Q: The target is the MSP domain-containing protein from Ancylostoma ceylanicum: MRIPIREDTIIAKKLPISNPYSIPRTFRISSSRPEIVEVGEEVLNINGLGSTTTTLYFNNVVRSPVRFEVLIFVFNAESGQQEETIMLNVTFTEE

The starting minibinder is: RESDLRELMDLMRERAGDNIGIVIQLLRPRPDGGLSDYLVRFRDFSSGNEVVFEENIRARDPDEALDIFVRRVREELR

Backbone model:
């Protein structure tokens, strides 16, 4: 994902999360680098086979054109099982 | 490997845009300490649910599943 580094505002992008189970489930979302990519809604209740979104907030703490690998983890809130791992290659650009 | 992943991500950005990521979904954990079943796919987050490539992969953990996925997709794109 390309994120402009010269803006005063935090850049926000939606991340779709799906429930692969046929019954409603609760998921907990976390970031491997919360100082770079922060998860807005960390707990999601999703109907069976449904989907919803959370918001990712991007903050370039280095203020330079760099790339980061950031992992977004999706845990089953009841079992603690890591259901999904989303790898984002976050590229901060001057544009 | 990092350089292989970076090259693949650069290619996928050119093909599908700046909002491509890789999703590693656990389908079935293996309690015997063996291999788990993963579904690994590219996702275009700008369009929501669009899936460009996907593979079913048996691996020990998500990092190994990612490595296998990158290798297979690069072979497919040669």

A: Every structure and effect here comes from computer prediction, with nothing measured in a lab.

Q: The first variant makes L5->F and D10->K in the binder's first helix. L5 rests against the target's M87, and D10 forms a salt bridge with its R67. What happens?

A: The pair is predicted to diminish binding sharply, leaving no reliable bound structure. Lysine probably turns attraction to R67 into repulsion, though the bulkier phenylalanine may contribute. The starting design remains the parent.

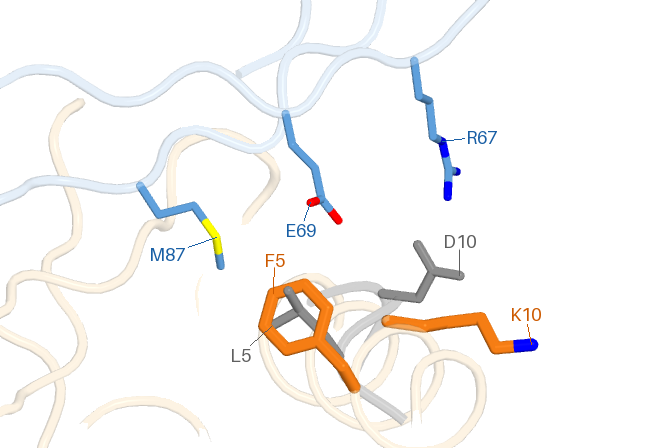
L5->F and D10->K near target R67, E69 and M87, with old side chains gray, new ones orange and target residues blue. The close-ups each come from a single predicted structure, whose polar contacts are dashed; the description keeps to bonds found in a majority of the models.

Q: What about R6->K with R41->S? Helix residue R6 lies near the target's similarly charged R67, while R41, on the second strand, pairs with target E84.

A: Predicted binding falls steeply, and the binder's placement becomes uncertain. Lysine keeps the positive charge, so losing the E84 salt bridge is the likelier cause.

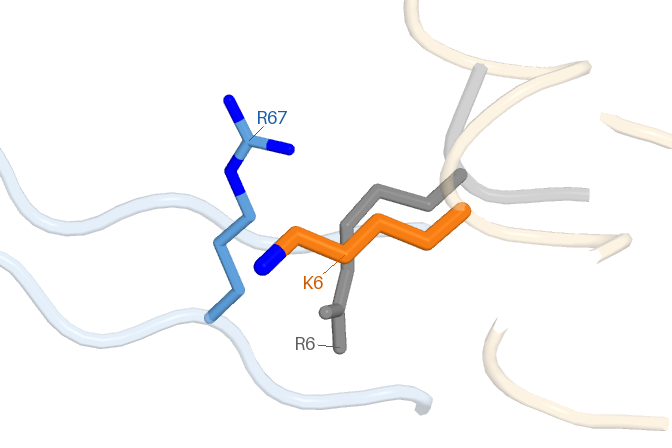
R6->K beside target R67.

Q: Next are V23->I and F45->Y. V23, on the first strand, touches target I86; loop residue F45 nestles among the target's L15, P16, I86 and L88.

A: These small additions are predicted to diminish binding greatly, with no dependable docking. The hydrophobic patch may have little room for an extra methyl or hydroxyl group.

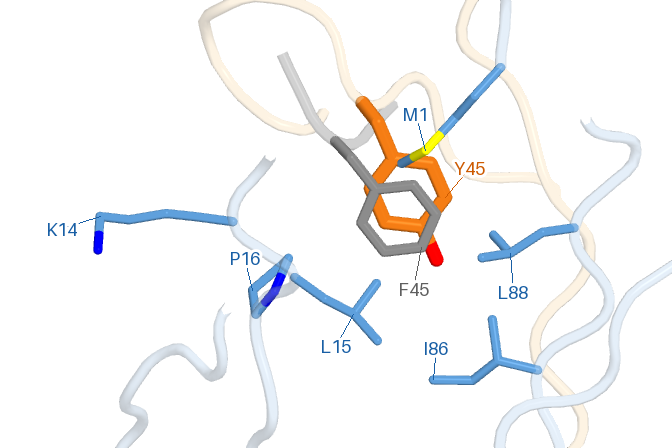
F45->Y among target L15, P16, I86 and L88.

Q: And D18->K with N19->E, in a loop? D18 makes a salt bridge with target R2 and a backbone hydrogen bond with target M1; N19 grazes the target's M1 and K13.

A: Binding is predicted to diminish severely, and no trustworthy complex emerges. Lysine facing R2 plausibly repels it, although N19->E could share the blame.

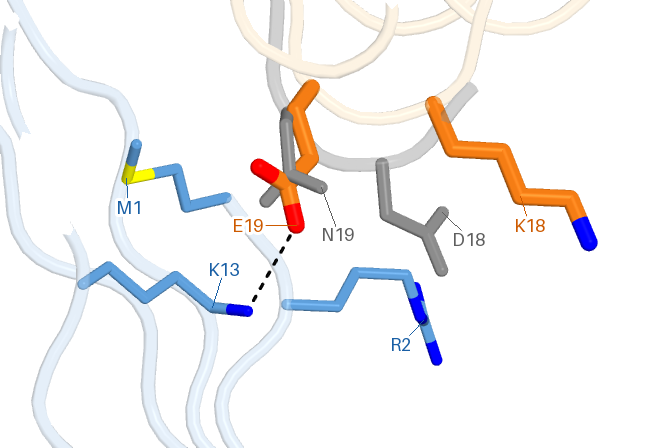
D18->K and N19->E near target M1, R2 and K13.

Q: How about R6->Y with I24->Q? R6 neighbors target R67, and strand residue I24 lies against target T85, their backbones hydrogen-bonded.

A: The prediction is a large loss of binding, with the arrangement unresolved. Glutamine may suit the paired strands less than a beta-branched residue, but tyrosine's effect is inseparable.

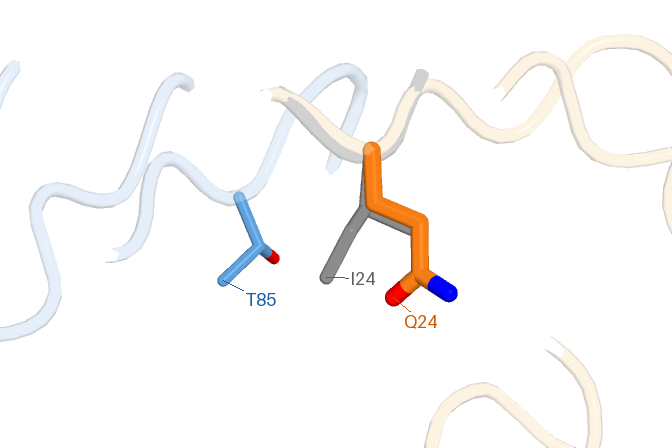
I24->Q beside target T85.

Q: Now L26->K and R41->Y. Strand residue L26 contacts the target's Q81 and E83, bonding to the latter's backbone, and R41 pairs with target E84.

A: Together they are predicted to diminish binding drastically, giving no credible complex. Tyrosine cannot replace the salt bridge, and lysine may pack less well than leucine.

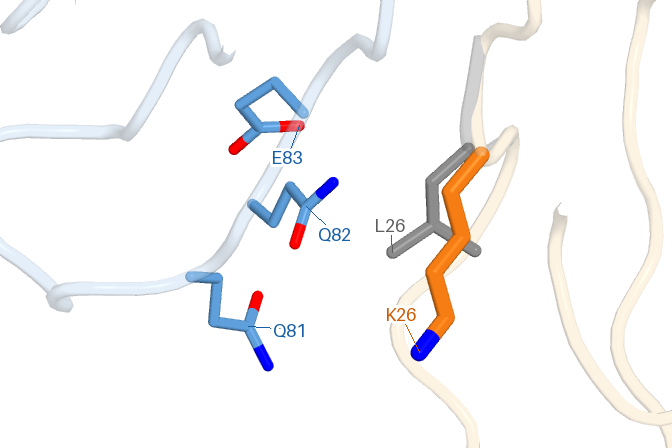
L26->K near target Q81, Q82 and E83.

Q: What of L26->H with N49->T? L26 leans on target Q81 and E83, while loop residue N49 brushes target P16.

A: This variant is predicted to diminish binding. H26 keeps the backbone bond to E83 and hydrogen-bonds to Q81, but leucine's packing disappears. T49 makes no lasting contact, and binder R43 loses its hydrogen bond to P16's backbone. The new bond apparently cannot cover those losses.

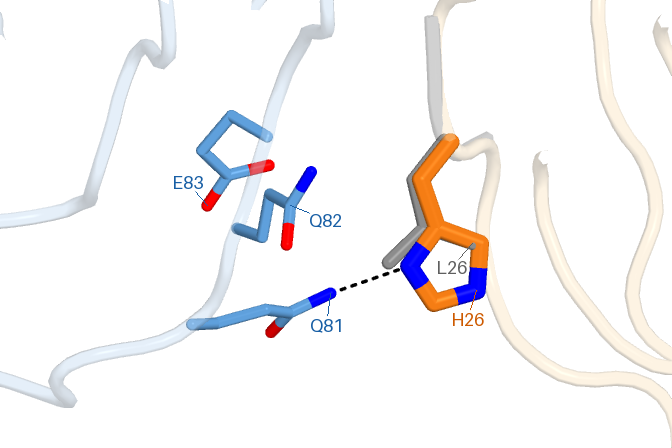
L26->H near target Q81, Q82 and E83.

Q: Suppose R6->M, next to target R67, accompanies D18->E, where aspartate engages target R2 and M1's backbone.

A: Predicted binding is essentially unchanged, so the parent stays. M6 lies against R67, and E18 keeps the R2 salt bridge but drops the M1 bond. Binder R13 shifts from R2 to bond with target N89's backbone. Gains and losses may cancel.

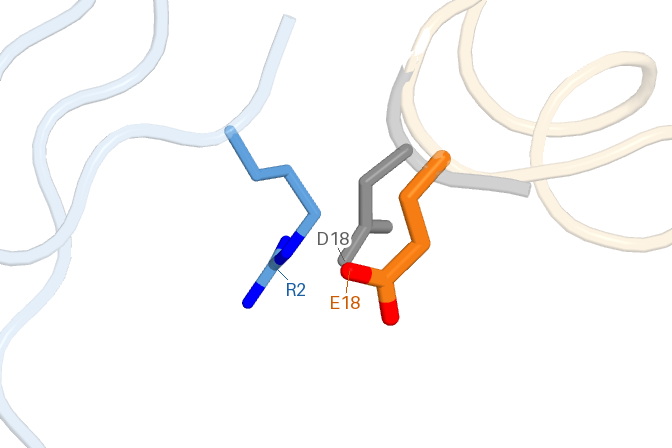
D18->E beside target R2.

Q: Then come L5->V and F45->K. L5 touches target M87, and F45 covers the target's L15, P16, I86 and L88.

A: They are predicted to diminish binding heavily, and no convincing fit appears. A charge probably suits that greasy patch poorly, and valine is shorter than leucine and less comfortable in helices.

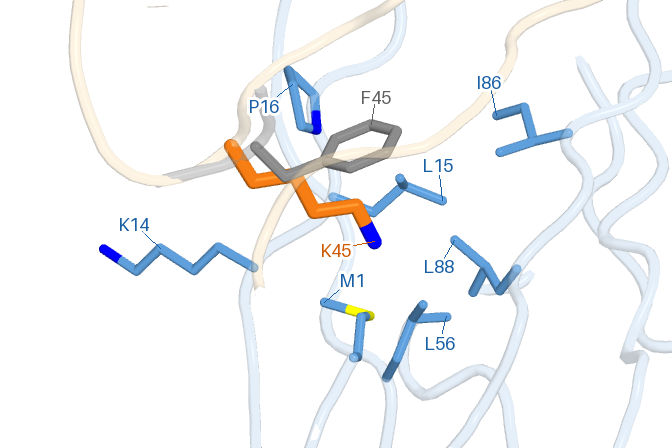
F45->K, overlaid on the parent's pose, near target L15, P16, I86 and L88.

Q: What does M9->F do alone? This first-helix methionine sits against target M87.

A: It is predicted to boost binding, and the variant becomes the parent. F9 contacts both M87 and target N89, suggesting that a broad ring covers this strand better. The gain comes despite binder L5 and I22 losing their packing against M87, D18 losing its M1 bond, and binder E2 approaching the target's negative E69.

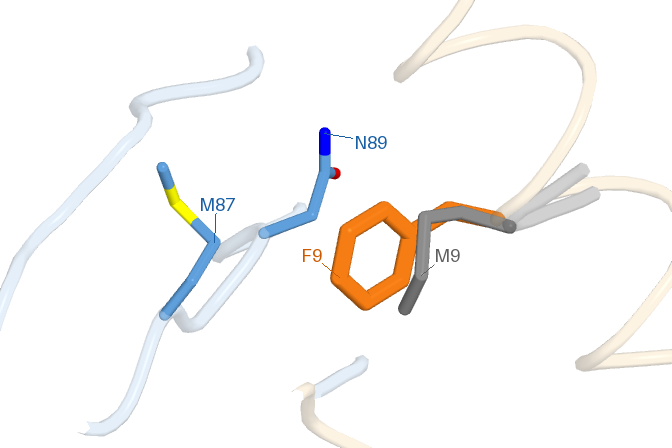
M9->F against target M87 and N89.

Q: And I24->V, where isoleucine has side-chain and backbone contact with target T85?

A: No real change in binding is predicted, and the parent is retained. Valine loses the packing but preserves the backbone bond, which probably matters more.

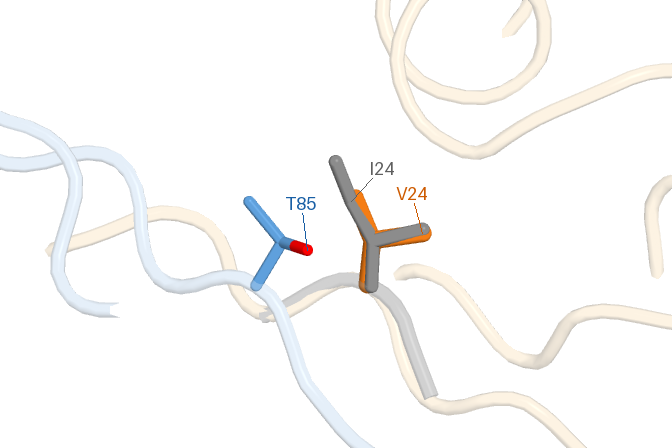
I24->V beside target T85.

Q: Next, R6->D and R13->Q in the first helix. R6 now only skims target R67; R13 touches target R2 and sits near R67's positive charge.

A: The combination is predicted to boost binding and is carried forward. D6 nestles against R67 with a salt bridge and a backbone hydrogen bond, and also bonds to target N89, though it nears the negative E69. Q13 still touches R2, and binder N19 gains contact with target M1. Less positive charge facing the target's arginines likely helps, but neither mutation is isolated.

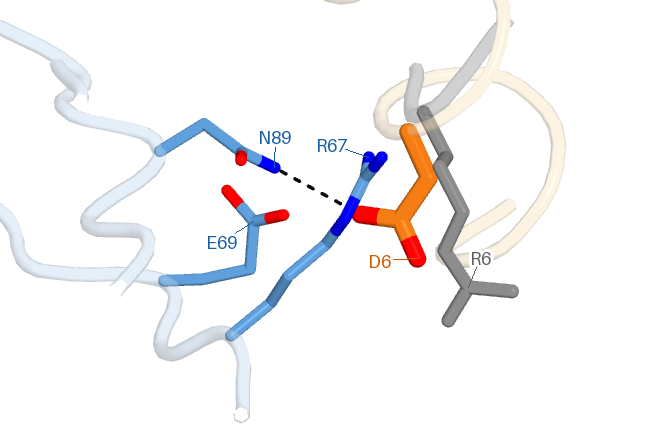
R6->D near target R67, E69 and N89.

Q: What about the strand mutations I22->E and R43->M? I22 pairs backbones with target M87, and R43 rests on target P16.

A: A major drop in binding is predicted, without a well-defined complex. Glutamate may destabilize the strand pairing, and methionine may not replace arginine adequately.

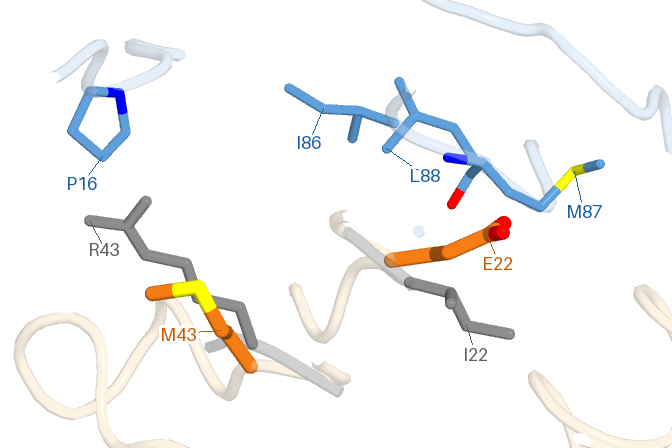
I22->E and R43->M, overlaid on the parent's pose, near target P16, I86, M87 and L88.

Q: Consider the loop mutations D18->M and P29->Q. D18 holds target R2 by salt bridge and backbone bond; P29 hardly reaches target Q81.

A: These are predicted to diminish binding. M18 touches R2 but loses both bonds, and binder N19 loses its hydrogen bond to target K13, although L5 regains M87. Q29 stays peripheral, so the missing acid is the likelier cause.

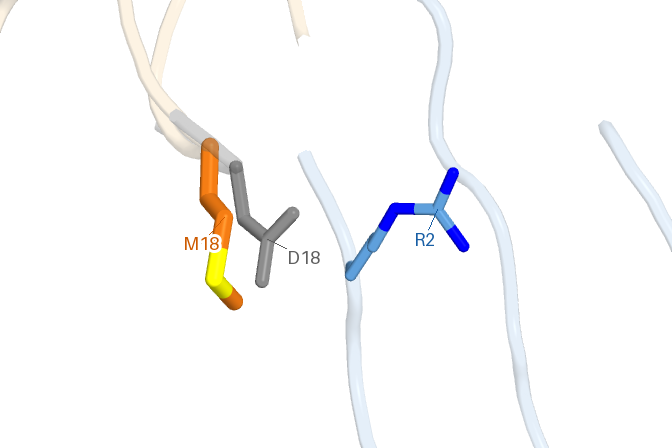
D18->M beside target R2.

Q: And P29->K alone, at that glancing contact with target Q81?

A: Binding is predicted to stay level, and the mutation is not kept. Lysine is just as distant, suggesting this position contributes little.

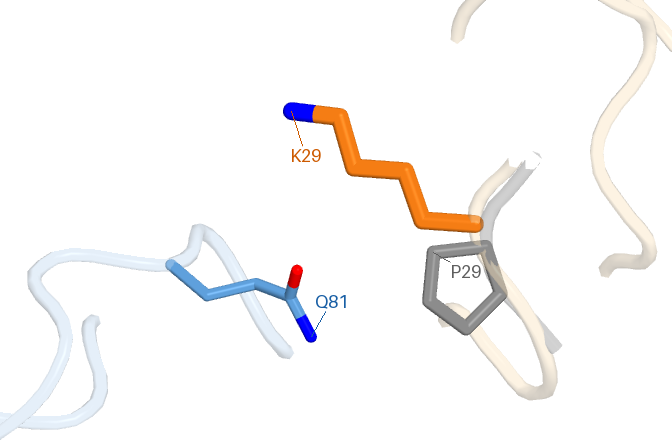
P29->K near target Q81.

Q: How do R1->S and P62->H fare? The binder's R1 has no persistent target contact, and P62, in the second helix, lightly touches target Q82 and T85.

A: They are predicted to boost binding, making this variant the parent. H62 lies against the target's Q82, E84 and T85, hydrogen-bonding to T85 and Q82's backbone, while binder L5 returns to M87. S1 remains away from the target, so histidine's reach and polar ring probably explain the gain, though it is not tested alone.

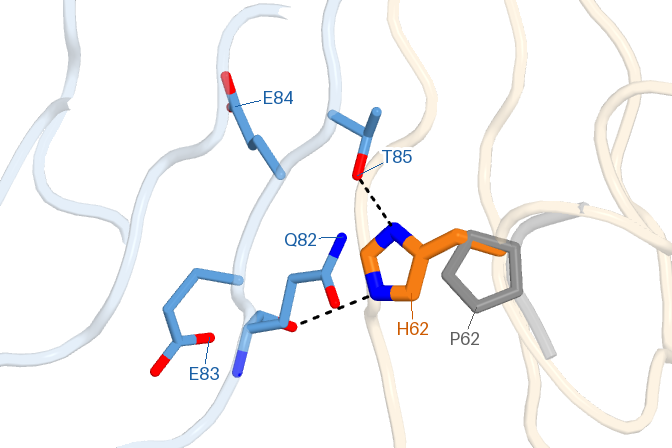
P62->H near target Q82, E83, E84 and T85.

Q: What about L66->R, where a second-helix leucine contacts target M87?

A: The predicted effect on binding is negligible, so leucine stays. Arginine also touches M87, perhaps through its hydrocarbon stem.

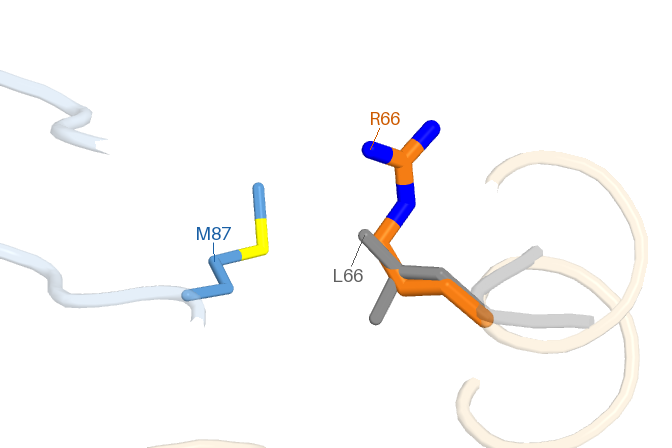
L66->R beside target M87.

Q: And D4->S with F9->L, in the first helix? D4 has no consistent target contact, while F9 spans target M87 and N89.

A: This pair is predicted to diminish binding substantially. L9 still reaches both residues and S4 remains uninvolved, but binder D6 loses its packing and backbone bond with target R67. The ring may help position the helix, although serine could also weaken it.

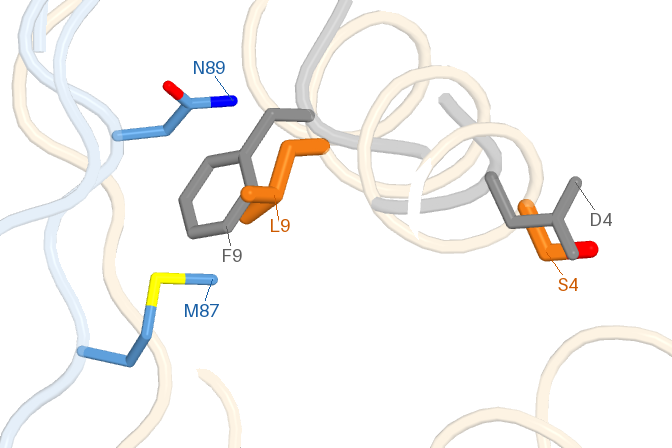
D4->S and F9->L, with target M87 and N89.

Q: Which design is best overall?

A: The one carrying R1->S, R6->D, M9->F, R13->Q and P62->H, with a confidently modelled interface and far better predicted binding than the start: SESDLDELFDLMQERAGDNIGIVIQLLRPRPDGGLSDYLVRFRDFSSGNEVVFEENIRARDHDEALDIFVRRVREELR

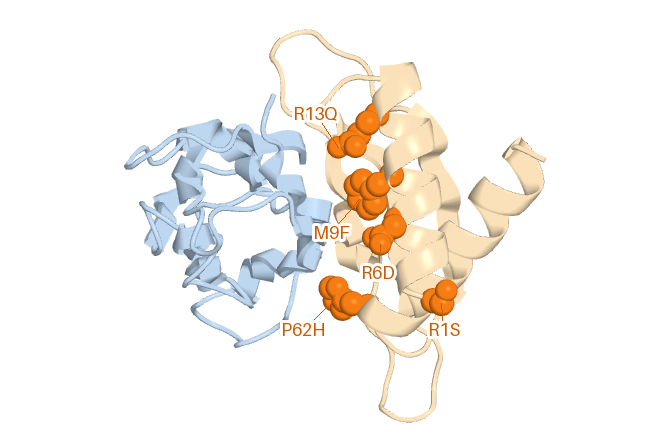
The final complex, with the target pale blue, the binder pale orange and changed side chains as orange spheres.

Q: What does this target want from a binder?

A: The predictions favor a strand whose positions 22, 24 and 26 pair backbones with the target's M87, T85 and E83, using hydrophobic side chains; isoleucine or valine serves at 24. They favor phenylalanine at binder position 9, over target M87 and N89, and at 45, over target L15, P16 and I86. Acids at binder positions 6 and 10 complement target R67, an acid at 18 suits target R2, and neutral glutamine fits at 13. Histidine at 62 adds hydrogen bonds around target Q82 and T85, while 29 and 66 tolerate the basic residues tried.

The predictions argue against positive charges facing the target's arginines, polar replacements in the pairing strand or hydrophobic patch, and removing binder R41. Those warnings come from paired mutations, so each individual cause remains an inference.